Interface mutations in a nanobody designed against a Nitrosopumilales T9SS type A sorting domain-containing protein

The starting design is a 120-residue nanobody that lays its CDR3 alongside an exposed strand of the target, with CDR2 resting on the adjoining sheet. The target is a T9SS type A sorting domain-containing protein from Nitrosopumilales, possibly a single domain of it. Structures and changes in binding all come from computation, and none has been measured experimentally.

Target sequence: MRSRSAVIEAQFDNDKLILSGAVYKTLSFSEDLFIDIFDQRGNLVNEVALKDGASGHFSKVISQPFSPGVYVAQLEYHDLIVTDFFSVN

Starting nanobody sequence: QVQLQESGGGLVQAGGSLRLSCAASGSTLSDYTTGWYRQAPGKEREFVAGIFVIGITLYADSVKGRFTISRDNDTVYLQMNSLKPEDTAVYYCAANADKNSLTASDMDYWGQGTQVTVSS

A model of the two together, with the target as the first chain:
């Protein structure tokens, strides 16, 4: 089951991270939303901006090296905290 | 059906420590995303700390470096160090099974809450 205010999916394949989802909540933005990528120890390893506050659907492709392991993609905004996980071999 | 019960709350002086426990009956918390939330009088409930099924942890900025969430078998703990008067609240544990979310409205099961009072 997914959050009703937003969803995020993370898919890692062929050295590319695909981040997709939607923000259903209508937000008044003066700043970008961010997706933070954490490693399994909780260290921030990347931060991806969602342009113009990203109300509605989004899709981002990230072609950066990741060490093998499990990672968290997190969208956080006020009381909204949604995540997905991806693995790198 | 999972039932959650918190314990370990109480009165403590500023700078002190407390350890909260969240125990589950009817299932094991290792299969759940579990979070701690708190609500002070007159304020909205806020996220404190969470642990995902895979063991990754997240913390609210206001508690980073002072609080540690951990899990052991069927019990999830919140170690609270260097407590401040602003940490005074009722602390709730909550859990969900198949959601990758620590958003309070996404939590399926909630405990009754345990009072933590930090005196200055």
């Amino acid at each position: 089951m997914r959050s009703r205010s937003a969803v995020i999916e993370a898919q890692f394949d062929n050295d590319k991270l695909i981040l997709s989802g939607a923000v259903y909540k209508t937000l008044s933005f003066s700043e970008d939303l961010f997706i933070d990528i954490f490693d399994q120890r909780g260290n921030l390893v990347n931060e991806v901006a969602l342009k113009d506050g990203a109300s509605g659907h989004f899709s981002k492709v990230i072609s950066q090296p990741f060490s093998p392991g499990v990672y968290v993609a997190q969208l956080e905004y006020h009381d909204l905290i949604v995540t997905d996980f991806f693995s790198v071999n | 059906q999972v039932q959650l019960q918190e314990s370990g709350g109480g009165l403590v002086q500023a700078g002190g420590s407390l350890r909260l426990s969240c125990a589950a009956s009817g299932s094991t918390l290792s299969d759940y995303t579990t979070g701690w939330y708190r609500q002070a009088p007159g304020k909205e409930r806020e996220f404190v700390a969470g642990i995902f099924v895979i063991g990754i942890t997240l913390y609210a900025d206001s508690v980073k470096g002072r609080f540690t969430i951990s899990r052991d078998n069927d019990t999830v703990y919140l170690q609270m160090n260097s407590l401040k008067p602003e940490d005074t609240a009722v602390y709730y544990c909550a859990a969900n099974a198949d959601k990758n979310s620590l958003t309070a409205s996404d939590m399926d099961y909630w405990g009754q809450g345990t009072q933590v009072t930090v005196s200055s």

Residues are numbered sequentially along each chain, without an antibody numbering scheme. In CDR3, N100, S101, L102 and T103 hydrogen-bond to the target backbone at I81 and T83. In CDR2, F52 lies against target T83 and F85, I54 against F85, I56 against Q40 and V72, and L58 against Q74. Framework residue F47 meets target I81. Every mutation is in the nanobody, and each mutant is made from and compared with the running best, initially the starting design.

The mutant I54D + D106S is predicted to weaken binding. Originally I54 rests on target F85, while D106 only grazes target S3, R4 and V82. The mutant cannot be placed reliably on the target. An aspartate is probably a poor partner for an aromatic ring, although the two mutations cannot be separated.

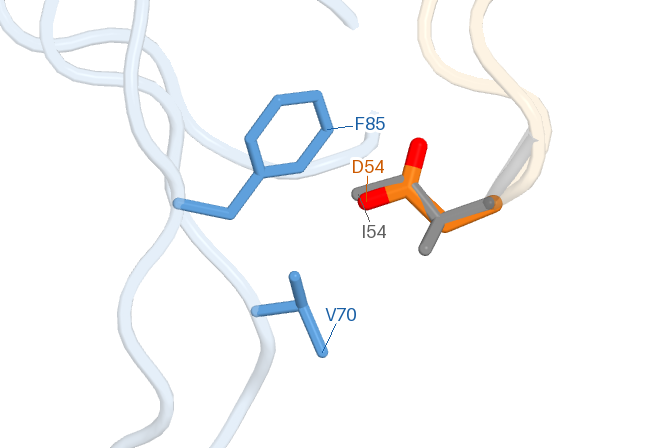
I54D near target V70 and F85, with the mutant overlaid on the earlier pose and, as in all close-ups, the old side chain gray, the new one orange and target residues blue. Each close-up shows one of several predicted models, with close polar atoms joined by dashes; the text goes by what most predictions agree on, which may be fewer bonds.

Weaker binding is also predicted for D98E + D106A, which has no dependable pose. D98 has no lasting target contact in the starting design and D106 only marginal ones, so the contacts explain little. Both mutants so far remove an acid near target R4, which may contribute.

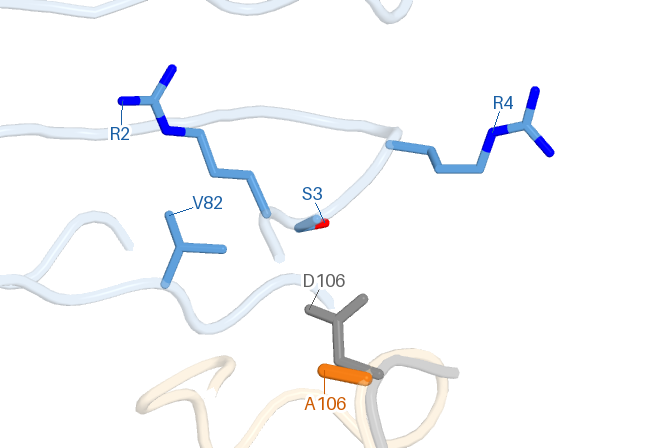
D106A overlaid on the earlier pose, with target R2, S3, R4 and V82.

N100L is predicted to strengthen binding and becomes the running best. Leucine gives up the asparagine's hydrogen bond to target D84, but keeps the backbone bonds to T83 and packs against both T83 and F85. Elsewhere, L58 reaches target F38, D98 forms a salt bridge with target R4, and the D106 backbone bonds to target R2. The added nonpolar packing and these neighboring gains appear to outweigh the lost bond.

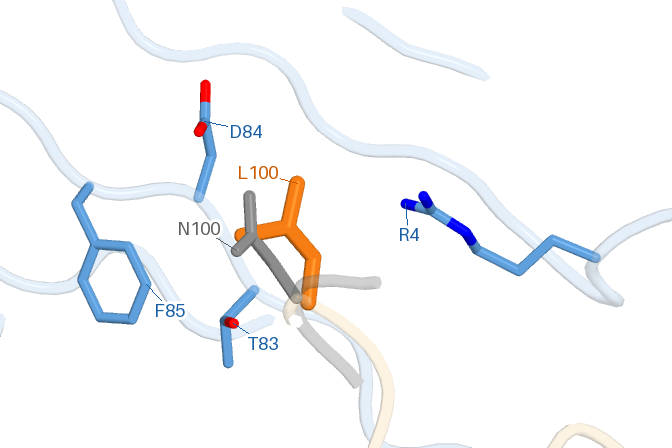
N100L with target R4, T83, D84 and F85.

With I54E + T103I, predicted binding weakens sharply, and no reliable complex emerges. An acid again replaces the isoleucine on target F85. T103, which lies against target L80 and bonds to the I81 backbone, also loses its hydroxyl. Either a charge beside the ring or a missing polar bond could be responsible.

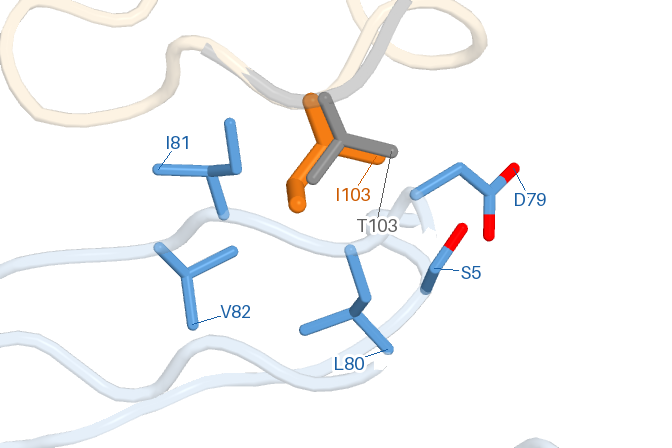
T103I overlaid on the earlier pose, with target S5, D79, L80, I81 and V82.

L58Q + D108V is predicted to weaken binding. In the running best, L58 contacts target F38 and D108 forms a salt bridge with target R2. Glutamine makes the first site polar and valine removes the charge from the second, so both interactions are plausibly compromised, though the mutant's placement is too uncertain to tell.

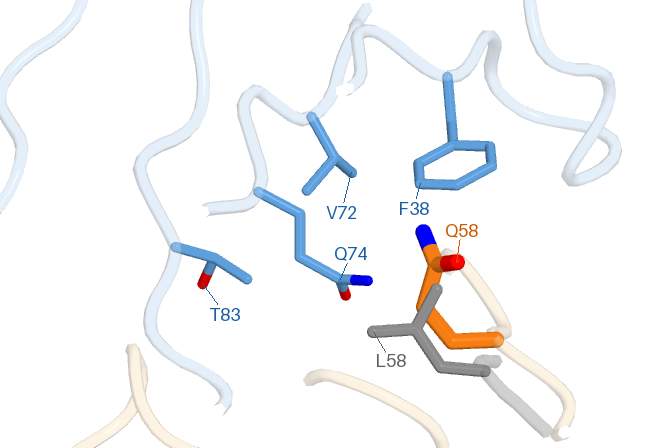
L58Q with target F38, V72, Q74 and T83.

The single mutation D98Y weakens predicted binding and leaves the pose unresolved. Tyrosine cannot reproduce the aspartate's salt bridge to target R4. The loss of charge is a likely cause, and the bulk of the ring may add to it.

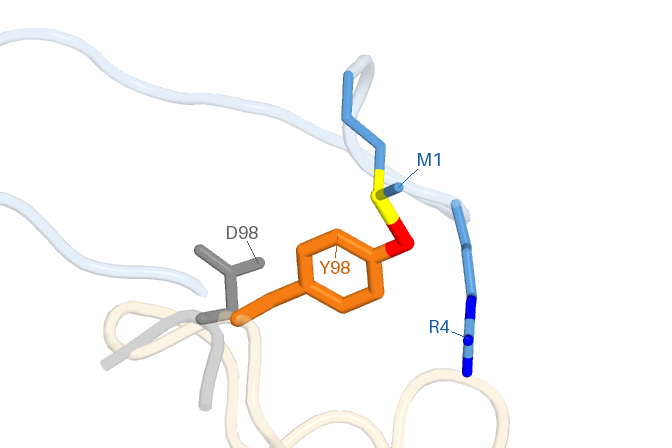
D98Y with target M1 and R4.

For L58Y + L102F, the prediction is much weaker binding, without a trustworthy pose. L58 normally lies against target F38, and L102 both packs on target I81 and pairs with its backbone. Aromatic rings are larger and stiffer than leucine, so at least one of these sites may lack room for them.

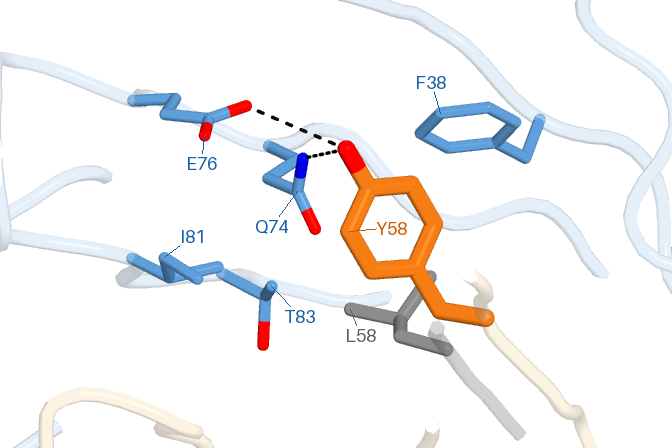
L58Y with target F38, Q74, E76, I81 and T83.

A97E + A104P is predicted to strengthen binding, and both mutations join N100L in the running best. Position 97 makes no persistent target contact as either residue. Proline at 104 settles against target D79, which alanine only brushes, while the backbone bond from D106 to target R2 disappears. Proline may help by filling space and stiffening CDR3, but an indirect contribution from E97 remains possible.

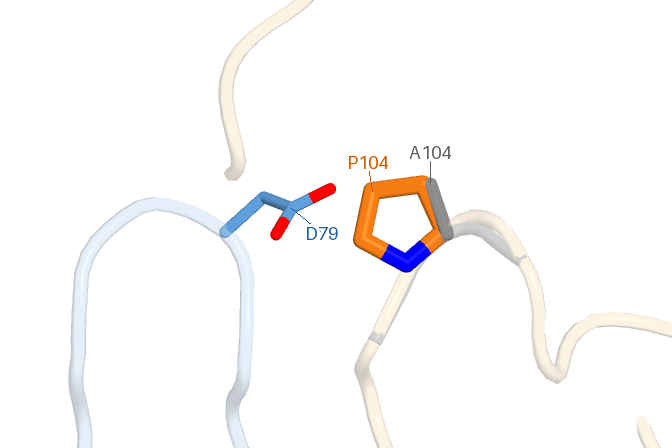
A104P with target D79.

F52S + I54W is predicted to weaken binding severely. F52 covers target T83 and F85, and I54 also leans on F85. Serine removes most of the first side chain and tryptophan greatly enlarges the second. No credible pose results, suggesting that nonpolar bulk cannot simply be moved between these positions.

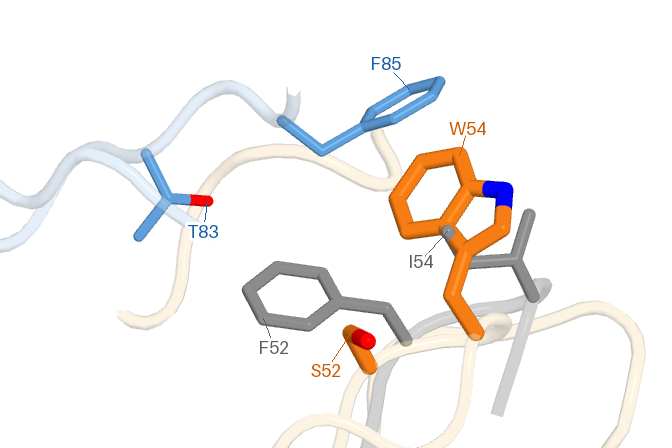
F52S + I54W with target T83 and F85.

Predicted binding weakens with L100P + D108I. Proline retains the backbone bonds to target T83 and the packing against T83 and F85. Isoleucine at 108, however, loses the salt bridge to target R2 and keeps only a glancing contact, and D98 loses its packing and salt bridge with target R4. The visible damage is at the target's N-terminus, but either mutation could cause it.

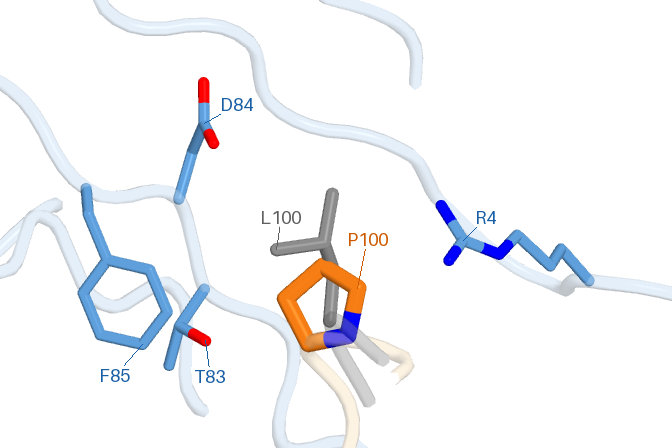
L100P with target R4, T83, D84 and F85.

M107W, tested alone, is predicted to weaken binding greatly, and the mutant finds no well-defined place on the target. M107 has no consistent target contact at this stage, so the contacts do not explain the result. One possibility is that tryptophan disturbs how CDR3 folds against the nanobody itself.

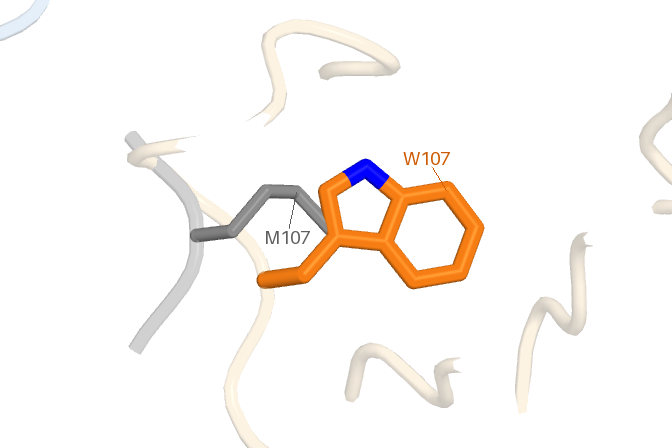
M107W, with no target residue close enough to be drawn.

I56M + S101D is predicted to strengthen binding substantially, and the pair is carried into the running best. Isoleucine at 56 touches target V72 and F85, whereas the longer, flexible methionine also reaches Q40, V70 and Y71. At 101, serine's hydrogen bond to the target I81 backbone gives way to aspartate packing against target R4. T103 additionally meets target D79, and D106 gains hydrogen bonds to target S5. Broader coverage of the sheet and an acid near the basic N-terminus are both reasonable explanations, and neither is tested alone.

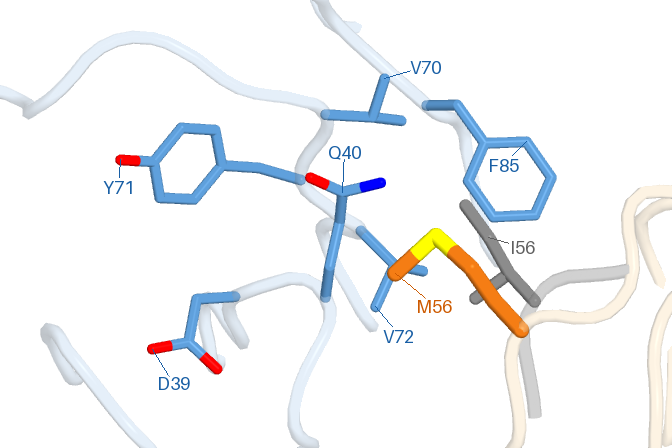
I56M with target D39, Q40, V70, Y71, V72 and F85.

L100V is predicted to weaken binding. Valine keeps the backbone bonds to target T83 and still touches T83 and F85, and the S105 backbone even gains a bond to target R2. The contacts therefore offer no clear explanation, although the shorter side chain may fill the site less well.

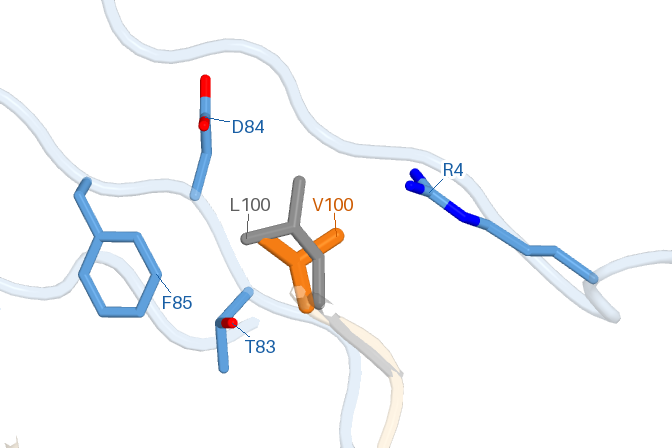
L100V with target R4, T83, D84 and F85.

D98E + D108M leaves predicted binding essentially unchanged and is not adopted. Position 98 trades its salt bridge with target R4 for packing on M1 and R2 and a bond to the R2 backbone. Position 108 loses its own bond to that backbone, and D106 loses contacts with target R4 and S5. Meanwhile D101 bonds to target S3 and L100 touches target D84. The N-terminal segment seems able to accept another arrangement, with gains offsetting losses.

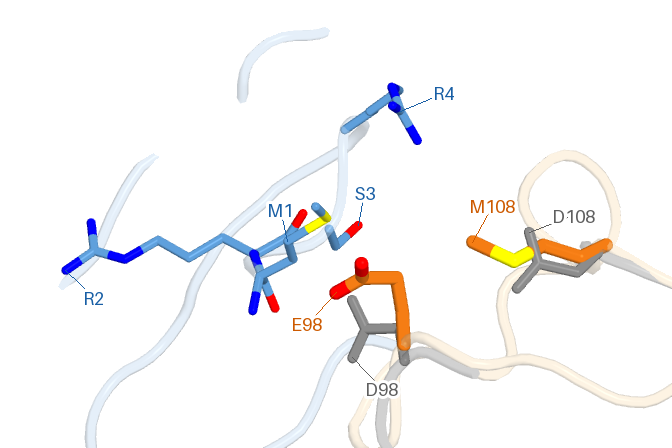
D98E + D108M with target M1, R2, S3 and R4.

The mutant F52M + M56H is predicted to weaken binding. Methionine at 52 keeps target T83 but loses F85. Histidine at 56 retains target V72, touches F38 and bonds to Q74, but gives up Q40, V70, Y71 and F85. L58 and T103 also lose packing, on target F38 and D79 respectively. Gains elsewhere, including a restored salt bridge from D108 to target R2, apparently fail to compensate for the reduced coverage around F85.

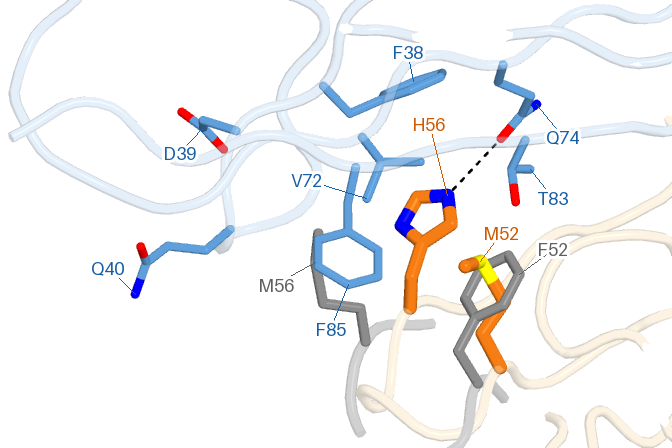
F52M + M56H with target F38, D39, Q40, V72, Q74, T83 and F85.

L100K + L102M makes little difference to predicted binding, so the running best stands. Lysine keeps the backbone bonds to target T83 and exchanges packing on T83 and F85 for packing and a salt bridge with D84. Methionine preserves both the backbone pairing and the packing at target I81, and F52 gains contact with target V72. The new charge pair may make up for the lost nonpolar contact.

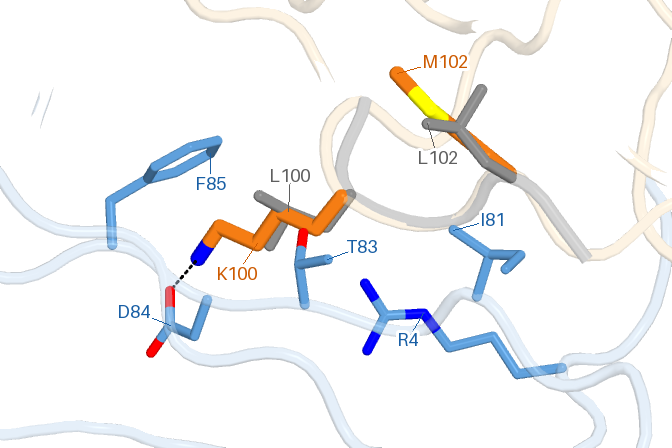
L100K + L102M with target R4, I81, T83, D84 and F85.

A large weakening of binding is predicted for D101Y + P104S, whose position on the target is uncertain. Tyrosine puts a bulky neutral ring where D101 lies against target R4, and serine removes the proline that rests on target D79. Crowding, lost charge or a looser loop could each contribute.

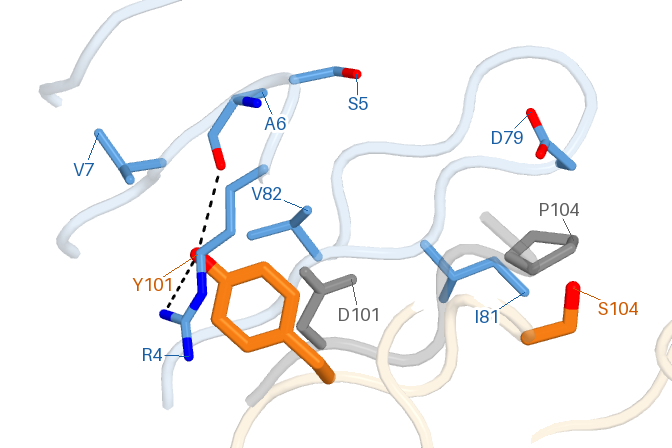
D101Y + P104S with target R4, S5, A6, V7, D79, I81 and V82.

D98T is predicted to weaken binding. Threonine still lies against target R4 but cannot form the salt bridge, and a new contact between L100 and target D84 does not make up the difference. Since both neutral replacements at 98 fare worse, the negative charge probably matters.

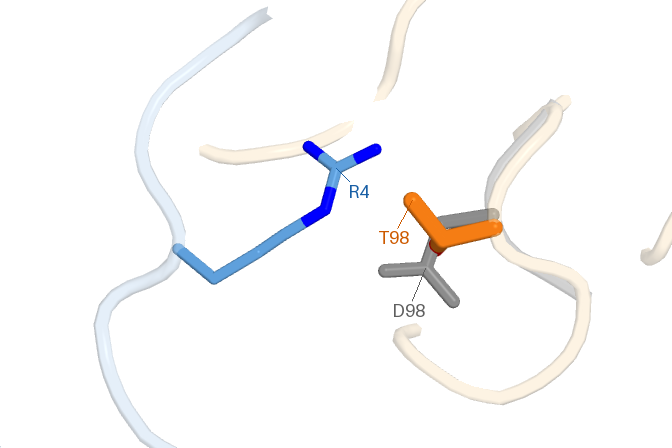
D98T with target R4.

The best design overall carries I56M + A97E + N100L + S101D + A104P. It is predicted to bind much more strongly than the starting design, with moderate confidence in the modelled interface.

Final nanobody sequence: QVQLQESGGGLVQAGGSLRLSCAASGSTLSDYTTGWYRQAPGKEREFVAGIFVIGMTLYADSVKGRFTISRDNDTVYLQMNSLKPEDTAVYYCAANEDKLDLTPSDMDYWGQGTQVTVSS

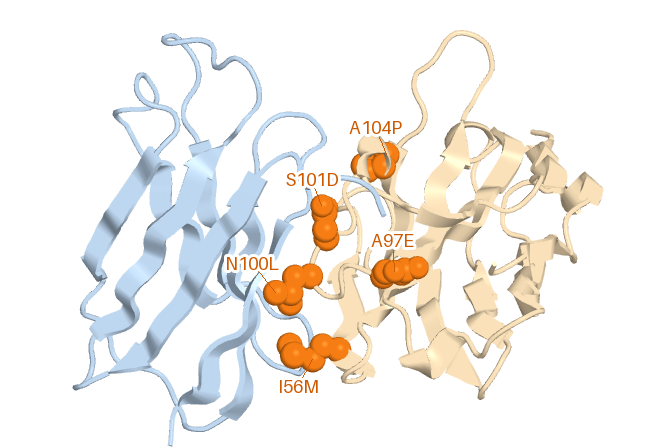
The whole final complex, with the target pale blue, the nanobody pale orange and side chains that differ from the start as orange spheres.

The predictions favor a binder that pairs its backbone with target I81 and T83 through positions 100, 102 and 103, then supports that pairing with well-fitted side chains. Leucine at 100 outperforms asparagine and valine, while lysine reaching target D84 is a comparable option alongside methionine at 102. The favored design keeps T103 against target L80 and has proline at 104 against target D79.

On the sheet around target F38, V70, V72 and F85, the predictions favor nonpolar coverage from F52, I54, M56 and L58, with F47 on target I81. Near target R2, R4 and S5 they favor acidic residues, most clearly at 98 and, on evidence from paired mutations, at 101 and 106. The acid at 108 appears more dispensable.

The changes best avoided on these predictions are a neutral residue at 98, valine at 100 and tryptophan at 107. Acids at 54, smaller or polar residues at 52, 56 and 58, isoleucine at 103, and new aromatic rings at 54, 58, 101 or 102 are also disfavored, though less certainly, because each is tested only alongside another mutation.